An arginine on one of the target's helices sits with an isoleucine and a tyrosine of the binder resting against it, a charged residue serving as a packing surface. The target is a SirB1 N-terminal domain-containing protein from Betaproteobacteria, and its partner is a 66-residue, three-helix minibinder. All structures and outcomes here are computed, and none has been measured.

Target sequence: MPLTFSAPTPLGYFASLVQSDEHFPLLEAAASLGQDEEPTLDVQQVLDDVARLLKRVTARMPDEADDLTRLAILTQVFYKDLGFGVNANDYYAPENSYIFEVLRTRRGIPISLAVIWLELARALELNAQGISFPGHFLVKVALEGGLVVLDPLTGESLGLESLSERLSPFRDPADQSAAPDLDDGETPLGLYLQACPPRDMLARMLRNLKEIFRSQEDWPRMLQVQDRLVILLPEVWSERRDRGLVHAELGHVHEALQDLRHYLEAVPTGPDTVALRNRVSELSAL

Starting binder, our first baseline: DTEIEIYILLNLTRQYVEEFGDPELEKKFKEVEDMAYKGYSPDEVFKKFKEFLKFLKKKYKEKKAQ

Predicted complex (target, then binder):
């Protein structure tokens, strides 16, 4: 049978984008999530829109600007001139996680704003990386004079004392004496400032959406997220289990059995496997 | 203590453990990762993670003392 020469499906497209960690196309992969909400979404148009934002930044850039000047201009243009910021009225709206919506509304959450900001920073040749900081996604920029940590909601720099205060809920209460030095101290602060790989950034975006749709019991939209999580993180067997359980909620008996049996092959003795085998037996009788 | 918080801590710790370069530490961390990947409850994973952090602190102190 001859091969079809049709455009890839949204999931086939996503799979091709995320198959390798080398040259991981974070903005394009993140933008592709929007195809679940808007089937006619042109991902290339989203990329072109970000390229137009870059032109706004470079228009303000003096010739031969150093990295600190580039960072300052990027921050001014992004947060002030372009008006990007938090959606204070509805922080948990799923729209805040879709790049095409963030570009339209100028409102997002820390990680969706960081995805756009990091693309602009990369194009300006800044050495910028995401930080999957507990409770709040952050960004760091390596400059000649040291490391700058920024809050992607506002573009404000964060010092060691501010970072230590944000970590207090996650620290051992018996060991809350002093904040450690970055990367050179004996303390866990250097741990909390490790760079977040792009695959893990995308996973965090999807898990945010997963939690929103799970809490709303919006199983059809959660299924779309689980499809992408299984593609993105094939070794994380709990995501395949969760997709199988969502299929079961939707009455997709064949698909549920396929996922749950695959999980049980990979995790024959794990949490709740007895209950899960009983669930598989019940589904098989339908 | 949500599933999201677990993966935040695992991702941060993976990078740190890789840079630390201690094979015993890497093995112990992999055990925590495997629990999360297999879908153990957040409470179970956090308990194992806390045990790992005690081990990490011990290794860190040993490295700094040399």
């Amino acid at each position: 049978m001859p091969l079809t020469f049709s455009a890839p499906t949204p999931l086939g497209y996503f799979a091709s984008l995320v198959q390798s960690d080398e040259h991981f196309p974070l903005l394009e992969a993140a933008a592709s999530l929007g195809q679940d909400e808007e089937p006619t979404l042109d991902v290339q148009q989203v990329l072109d829109d970000v390229a137009r934002l870059l032109k706004r930044v470079t228009a303000r850039m003096p010739d031969e600007a150093d990295d600190l000047t580039r960072l300052a201009i990027l921050t001014q243009v992004f947060y002030k001139d372009l008006g990007f910021g938090v959606n204070a009225n509805d922080y948990y709206a799923p729209e805040n996680s879709y790049i095409f919506e963030v570009l339209r509304t100028r409102r997002g959450i820390p990680i969706s704003l960081a995805v756009i900001w990091l693309e602009l920073a990369r194009a300006l040749e800044l050495n910028a990386q995401g930080i999957s900081f507990p409770g709040h996604f952050l960004v760091k920029v390596a400059l000649e004079g040291g490391l700058v940590v920024l809050d992607p909601l506002t573009g404000e720099s964060l010092g060691l004392e501010s970072l230590s205060e944000r970590l207090s809920p996650f620290r051992d209460p018996a060991d809350q004496s002093a904040a450690p030095d970055l990367d050179d101290g004996e303390t866990p602060l250097g741990l909390y400032l490790q760079a977040c790989p792009p695959r893990d950034m995308l996973a965090r975006m999807l898990r945010n959406l997963k939690e929103i749709f799970r809490s709303q019991e919006d199983w059809p939209r959660m299924l779309q997220v689980q499809d992408r999580l299984v593609i993105l993180l094939p070794e994380v067997w709990s995501e395949r289990r969760d997709r199988g359980l969502v299929h079961a909620e939707l009455g997709h008996v064949h698909e549920a059995l396929q996922d749950l049996r695959h999980y049980l092959e990979a995790v024959p003795t794990g949490p709740d496997t007895v209950a899960l085998r009983n669930r598989v037996s019940e589904l098989s009788a339908l | 203590d949500t599933e999201i918080e677990i993966y935040i801590l695992l991702n941060l710790t993976r990078q740190y453990v890789e840079e630390f370069g201690d094979p015993e530490l890497e093995k112990k961390f992999k055990e925590v990762e495997d629990m999360a990947y297999k879908g153990y409850s957040p409470d179970e994973v956090f308990k194992k993670f806390k045990e790992f952090l005690k081990f990490l602190k011990k290794k860190y102190k040993e490295k700094k003392a040399q």

## Round 1: Asn11Ser + Leu12Ile

On the binder's first helix, Asn11 lies against target Asp200, and Leu12 against target Ser132, Pro134 and Tyr192. The double mutant ranks far higher and becomes the baseline.

Ser11 now hydrogen-bonds to Asp200, while Ile12 trades Pro134 for target Leu191. A short hydroxyl side chain suits a nearby carboxylate, which may explain the gain, though either mutation could be responsible.

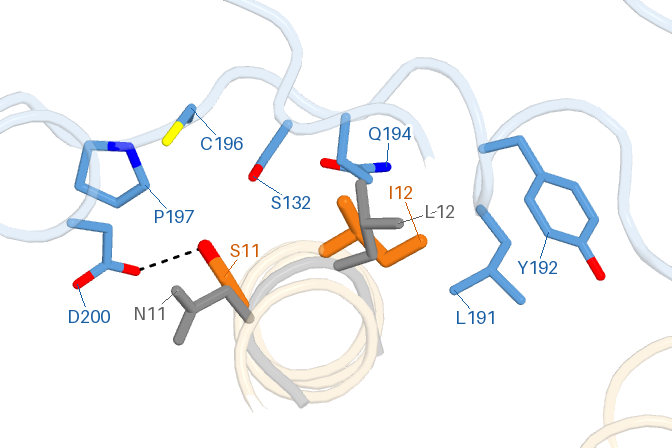
Asn11Ser + Leu12Ile beside target Ser132, Leu191, Tyr192 and Asp200, with old side chains gray, new ones orange and target residues blue. In every panel, a dashed line is a polar contact in that particular model; the text goes by what most predictions agree on, which may be fewer bonds.

## Round 2: Tyr7Ala + Tyr37Lys

Binder Tyr7 leans on target Arg207. Tyr37, on the second helix, touches target Val236 and makes backbone-to-backbone hydrogen bonds with Trp237 and Ser238. This variant ranks far lower and is set aside.

It cannot be placed reliably on the target. Lost aromatic packing is a plausible cause, at either position.

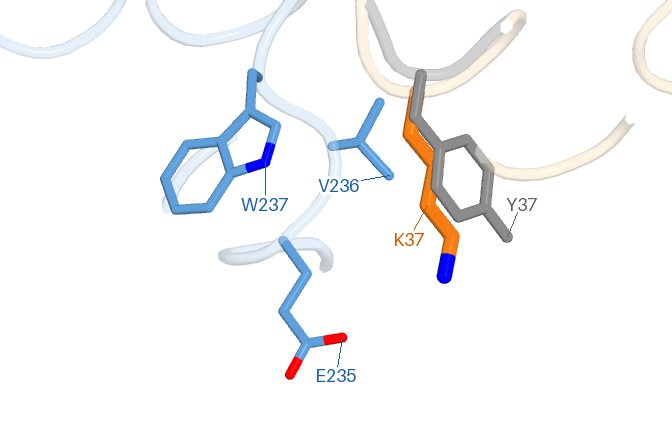
Tyr37Lys near target Glu235, Val236 and Trp237.

## Round 3: Ile8Phe + Leu56Tyr

Binder Ile8 contacts target Ser132 and Arg204, while Leu56, on the third helix, has no consistent partner. The pair underperforms badly in silico, so the baseline stands.

Again the prediction yields no trustworthy arrangement. A phenyl ring may be too bulky at position 8, but Tyr56 could also disturb the binder's own packing.

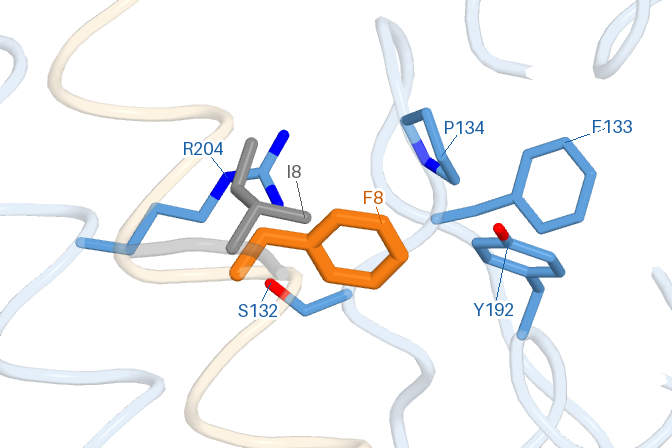
Ile8Phe near target Ser132, Pro134 and Arg204.

## Round 4: Lys38Arg + Tyr60Ser

Binder Lys38 touches target Val267 and hydrogen-bonds through its backbone to Tyr263, and binder Tyr60 rests on target Pro188. The ranking is essentially unchanged, and neither mutation is kept.

Arg38 reproduces the lysine's contacts, while Ser60 only grazes target Glu186. The ring at position 60 seems to contribute little here.

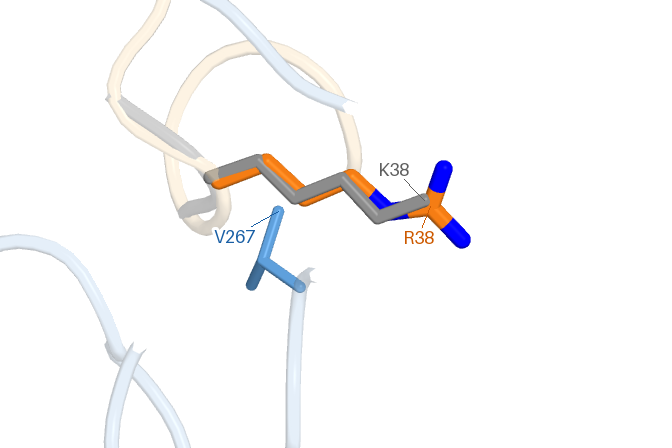
Lys38Arg beside target Val267.

## Round 5: Ile12Leu + Tyr37Lys

Binder Ile12 sits against target Ser132, Leu191 and Tyr192, and Tyr37 lies along target residues 236 to 238. The combination ranks worse and is dropped.

Leu12 returns from Leu191 to Pro134, binder Glu3 loses its salt bridge to target Lys210, and Lys37 retains the tyrosine's contacts. Since Lys37 is compatible with a docked complex here, Tyr7Ala probably contributed to the larger fall in round 2.

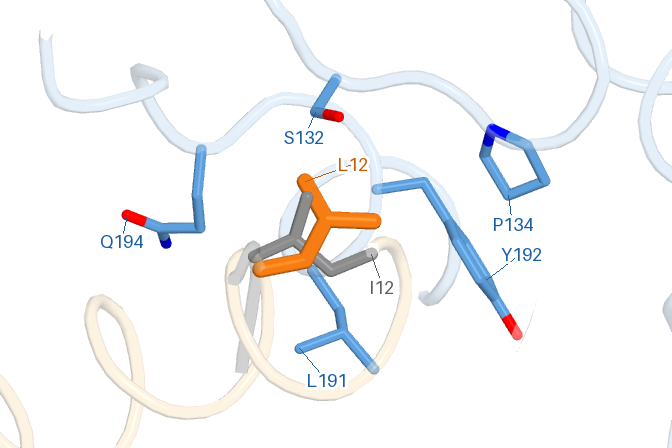
Ile12Leu among target Ser132, Pro134, Leu191 and Tyr192.

## Round 6: Ile4Leu + Ser11Arg

Binder Ile4 touches target Arg207, and Ser11 hydrogen-bonds to target Asp200. The result ranks far worse, leaving the baseline in place.

There is no dependable model of this complex. Arginine might have paired with Asp200, but I suspect it is too long for the space serine occupies. Leu4 may share the blame.

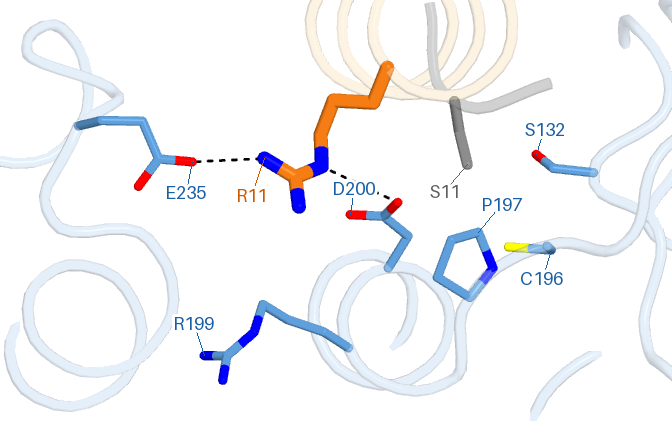
Ser11Arg near target Pro197, Arg199 and Asp200.

## Round 7: Ile8Tyr + Lys38Tyr

Tyrosines replace Ile8, next to target Ser132 and Arg204, and Lys38, next to target Tyr263 and Val267. This design ranks far lower and is not retained.

Tyr8 hydrogen-bonds to Arg204 but leaves Ser132, and Tyr38 adds contact with target Trp237. Those contacts hardly explain the drop, although together with round 3 it suggests that rings fit poorly at position 8.

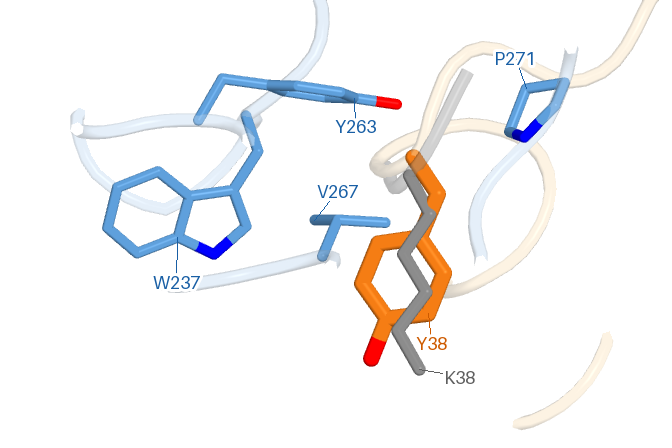
Lys38Tyr beside target Trp237, Tyr263 and Val267.

## Round 8: Ile8Asp

Here Ile8 changes alone, putting a carboxylate where a hydrocarbon met target Ser132 and Arg204. The mutant far outperforms the baseline in silico and replaces it.

Asp8 keeps both contacts and forms a salt bridge with Arg204. Nearby, binder Ile4 gains packing against target Arg204 and Asn208, and binder Glu3 against target Arg207. The likely explanation is that a small acid answers the arginine's charge and lets the helix seat more closely.

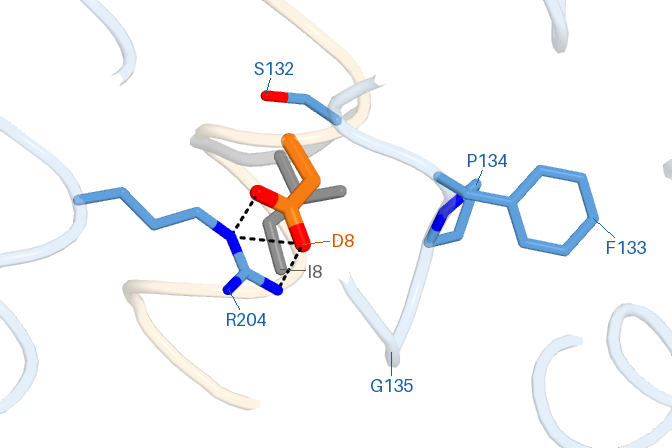
Ile8Asp among target Ser132, Pro134, Gly135 and Arg204.

## Round 9: Ile4Lys

Binder Ile4 now nestles among target Arg204, Arg207 and Asn208. With lysine there the design ranks lower, so isoleucine stays.

Lys4 gains a salt bridge to target Glu211 and a hydrogen bond to Asn208, yet neither it nor Asp8 still packs against Arg204. The new polar contacts apparently fail to repay the lost fit, and a positive charge beside these arginines may add to the cost.

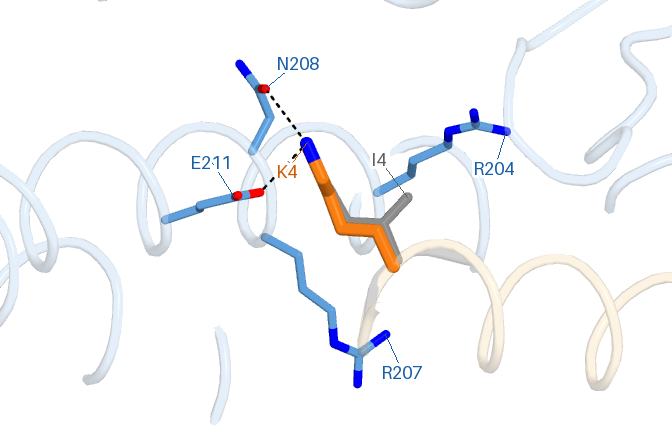
Ile4Lys beside target Arg204, Arg207, Asn208 and Glu211.

## Round 10: Glu3Gln + Tyr37Ile

Binder Glu3 touches target Arg207 and pairs with Lys210, although the acidic Glu239 and Asp242 are close. Binder Tyr37 lies on target Glu235 and Val236. The variant ranks far worse and is discarded.

Gln3 holds no lasting contact, and Ile4 slips off Arg204 and Asn208. Ile37 keeps the backbone hydrogen bonds but packs against Trp237 in place of Glu235. Losing the salt bridge may loosen the first helix, though the two effects cannot be separated.

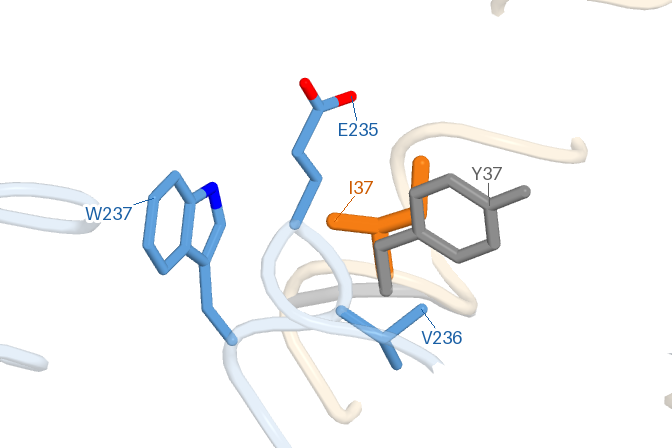
Tyr37Ile against target Glu235, Val236 and Trp237.

## Round 11: Asp1Glu + Tyr7Arg

Binder Asp1 has no regular partner, while Tyr7 covers target Arg207. Together the mutations rank lower, and the baseline holds.

Glu1 remains unengaged. Arg7 still touches Arg207 but brings like charges together, and Glu3 loses its hold on Arg207 and Lys210. Repulsion is the likeliest reading.

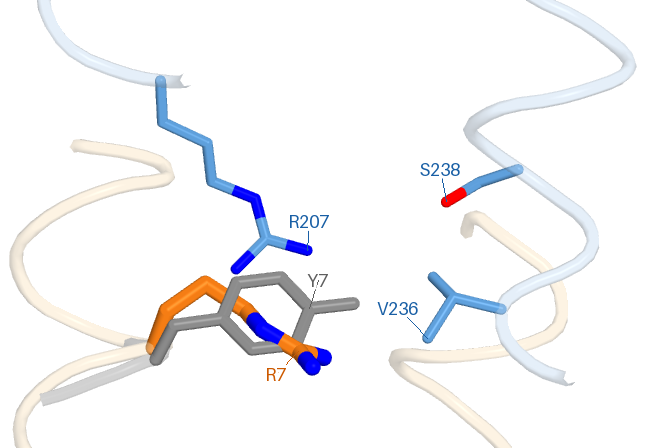
Tyr7Arg near target Arg207, Val236 and Ser238.

## Round 12: Tyr37Trp + Tyr40Leu

Binder Tyr37 contacts target Glu235 and Val236, and Tyr40, in the following loop, lies over target Gly270 and Pro271. This pair underperforms by a wide margin in silico and goes no further.

Trp37 preserves the tyrosine's contacts, whereas Leu40 scarcely reaches Pro271. That points to the loss of ring-on-proline packing, without excluding a penalty for tryptophan's bulk.

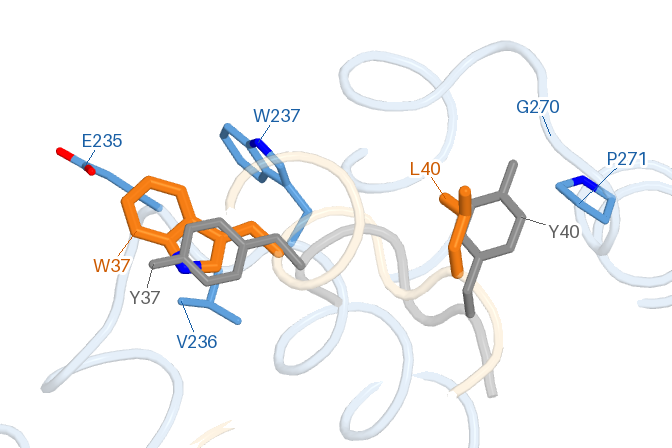
Tyr37Trp + Tyr40Leu beside target Glu235, Val236, Gly270 and Pro271.

## Round 13: Ile4Tyr + Tyr60Asp

Binder Ile4 meets target Arg204, Arg207 and Asn208, and Tyr60 meets target Pro188. The design ranks worse, and both mutations are left behind.

Tyr4 reaches target Glu211 but gives up Arg204 and Asn208, Glu3 loses its bridge to Lys210, and Asp60 only brushes Pro188. As with lysine, a longer residue at position 4 seems to spoil the fit.

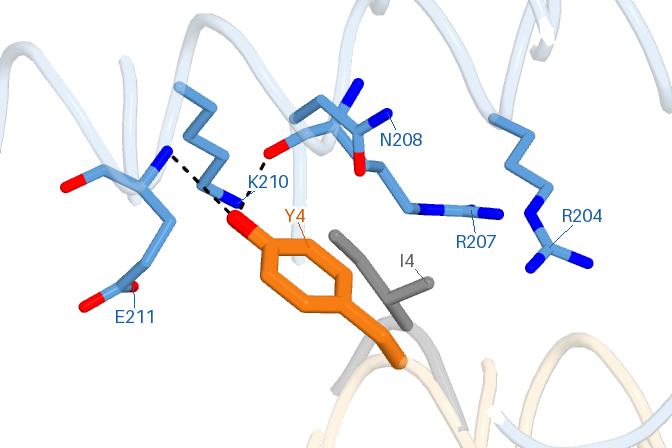
Ile4Tyr near target Arg204, Arg207, Asn208 and Glu211.

## Round 14: Asp1Met + Thr13Ala

Binder Asp1 makes no persistent contact, and Thr13 touches target Leu191. The variant ranks higher and is carried forward as the baseline.

Met1 packs against target Phe170, while Ala13 nearly loses touch with Leu191. Methionine's flexible, nonpolar chain suits an aromatic ring, and alanine favors helices, so either could help.

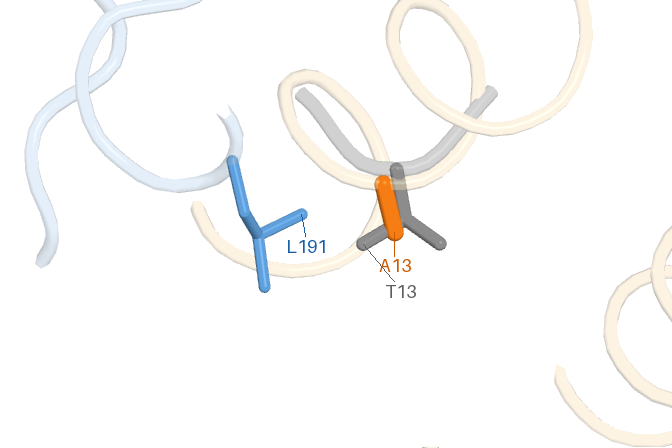
Thr13Ala beside target Leu191.

## Round 15: Tyr7His + Leu53Ile

Binder Tyr7 rests on target Arg207, and Leu53 just skims target Leu191 and Tyr192. The result ranks about level with the baseline, which is retained.

His7 and Ile53 keep those contacts, though Ile12 loses packing against target Pro134 and Leu191. Given the alanine and arginine variants, position 7 may chiefly need a flat ring.

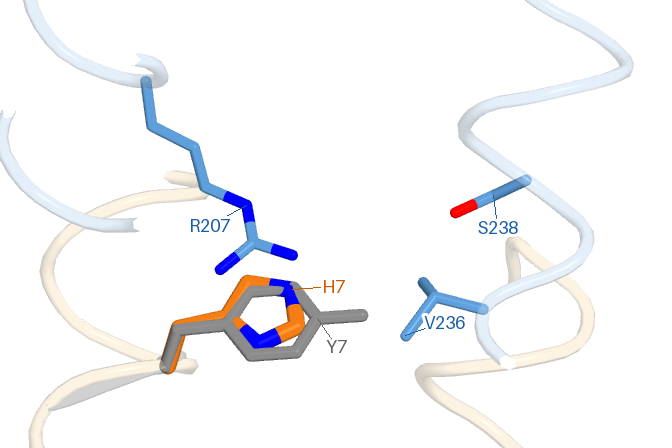
Tyr7His near target Arg207, Val236 and Ser238.

## What the target wants

The best design is that of round 14, which ranks far higher than the start and carries Asp1Met + Ile8Asp + Asn11Ser + Leu12Ile + Thr13Ala.

Final binder: MTEIEIYDLLSIARQYVEEFGDPELEKKFKEVEDMAYKGYSPDEVFKKFKEFLKFLKKKYKEKKAQ

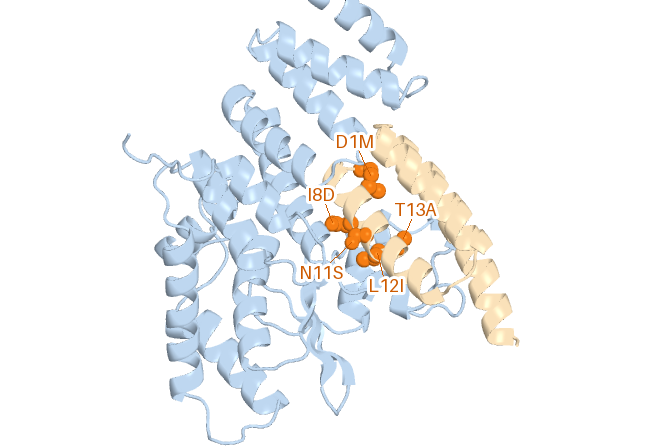
The final complex, with the target pale blue, the binder pale orange and side chains that differ from the start as orange spheres.

The predictions favor a first helix that answers the target's charges. The clearest case is aspartate at binder position 8, which in the final model pairs with target Arg204 and hydrogen-bonds to the Gly135 backbone. Binder Glu3 bridges to target Lys210 and Arg214, while binder Ser11 and Arg14 engage target Asp200.

Around those polar contacts, they favor isoleucine at binder positions 4 and 12, a ring at 7 against target Arg207, and possibly methionine at 1 with alanine at 13. Binder residues 37 to 39 attach through their backbone, and the best-ranked designs keep tyrosine at 37 and 40. The side chains at 38 and 60 tolerate at least some change.

The changes to avoid are positive charge at 4, 7 or 11, large rings at 4 or 8, and removal of the acid at 3 or the rings at 7 and 40. Apart from lysine at 4, these cautions rest on paired mutations and remain inferences.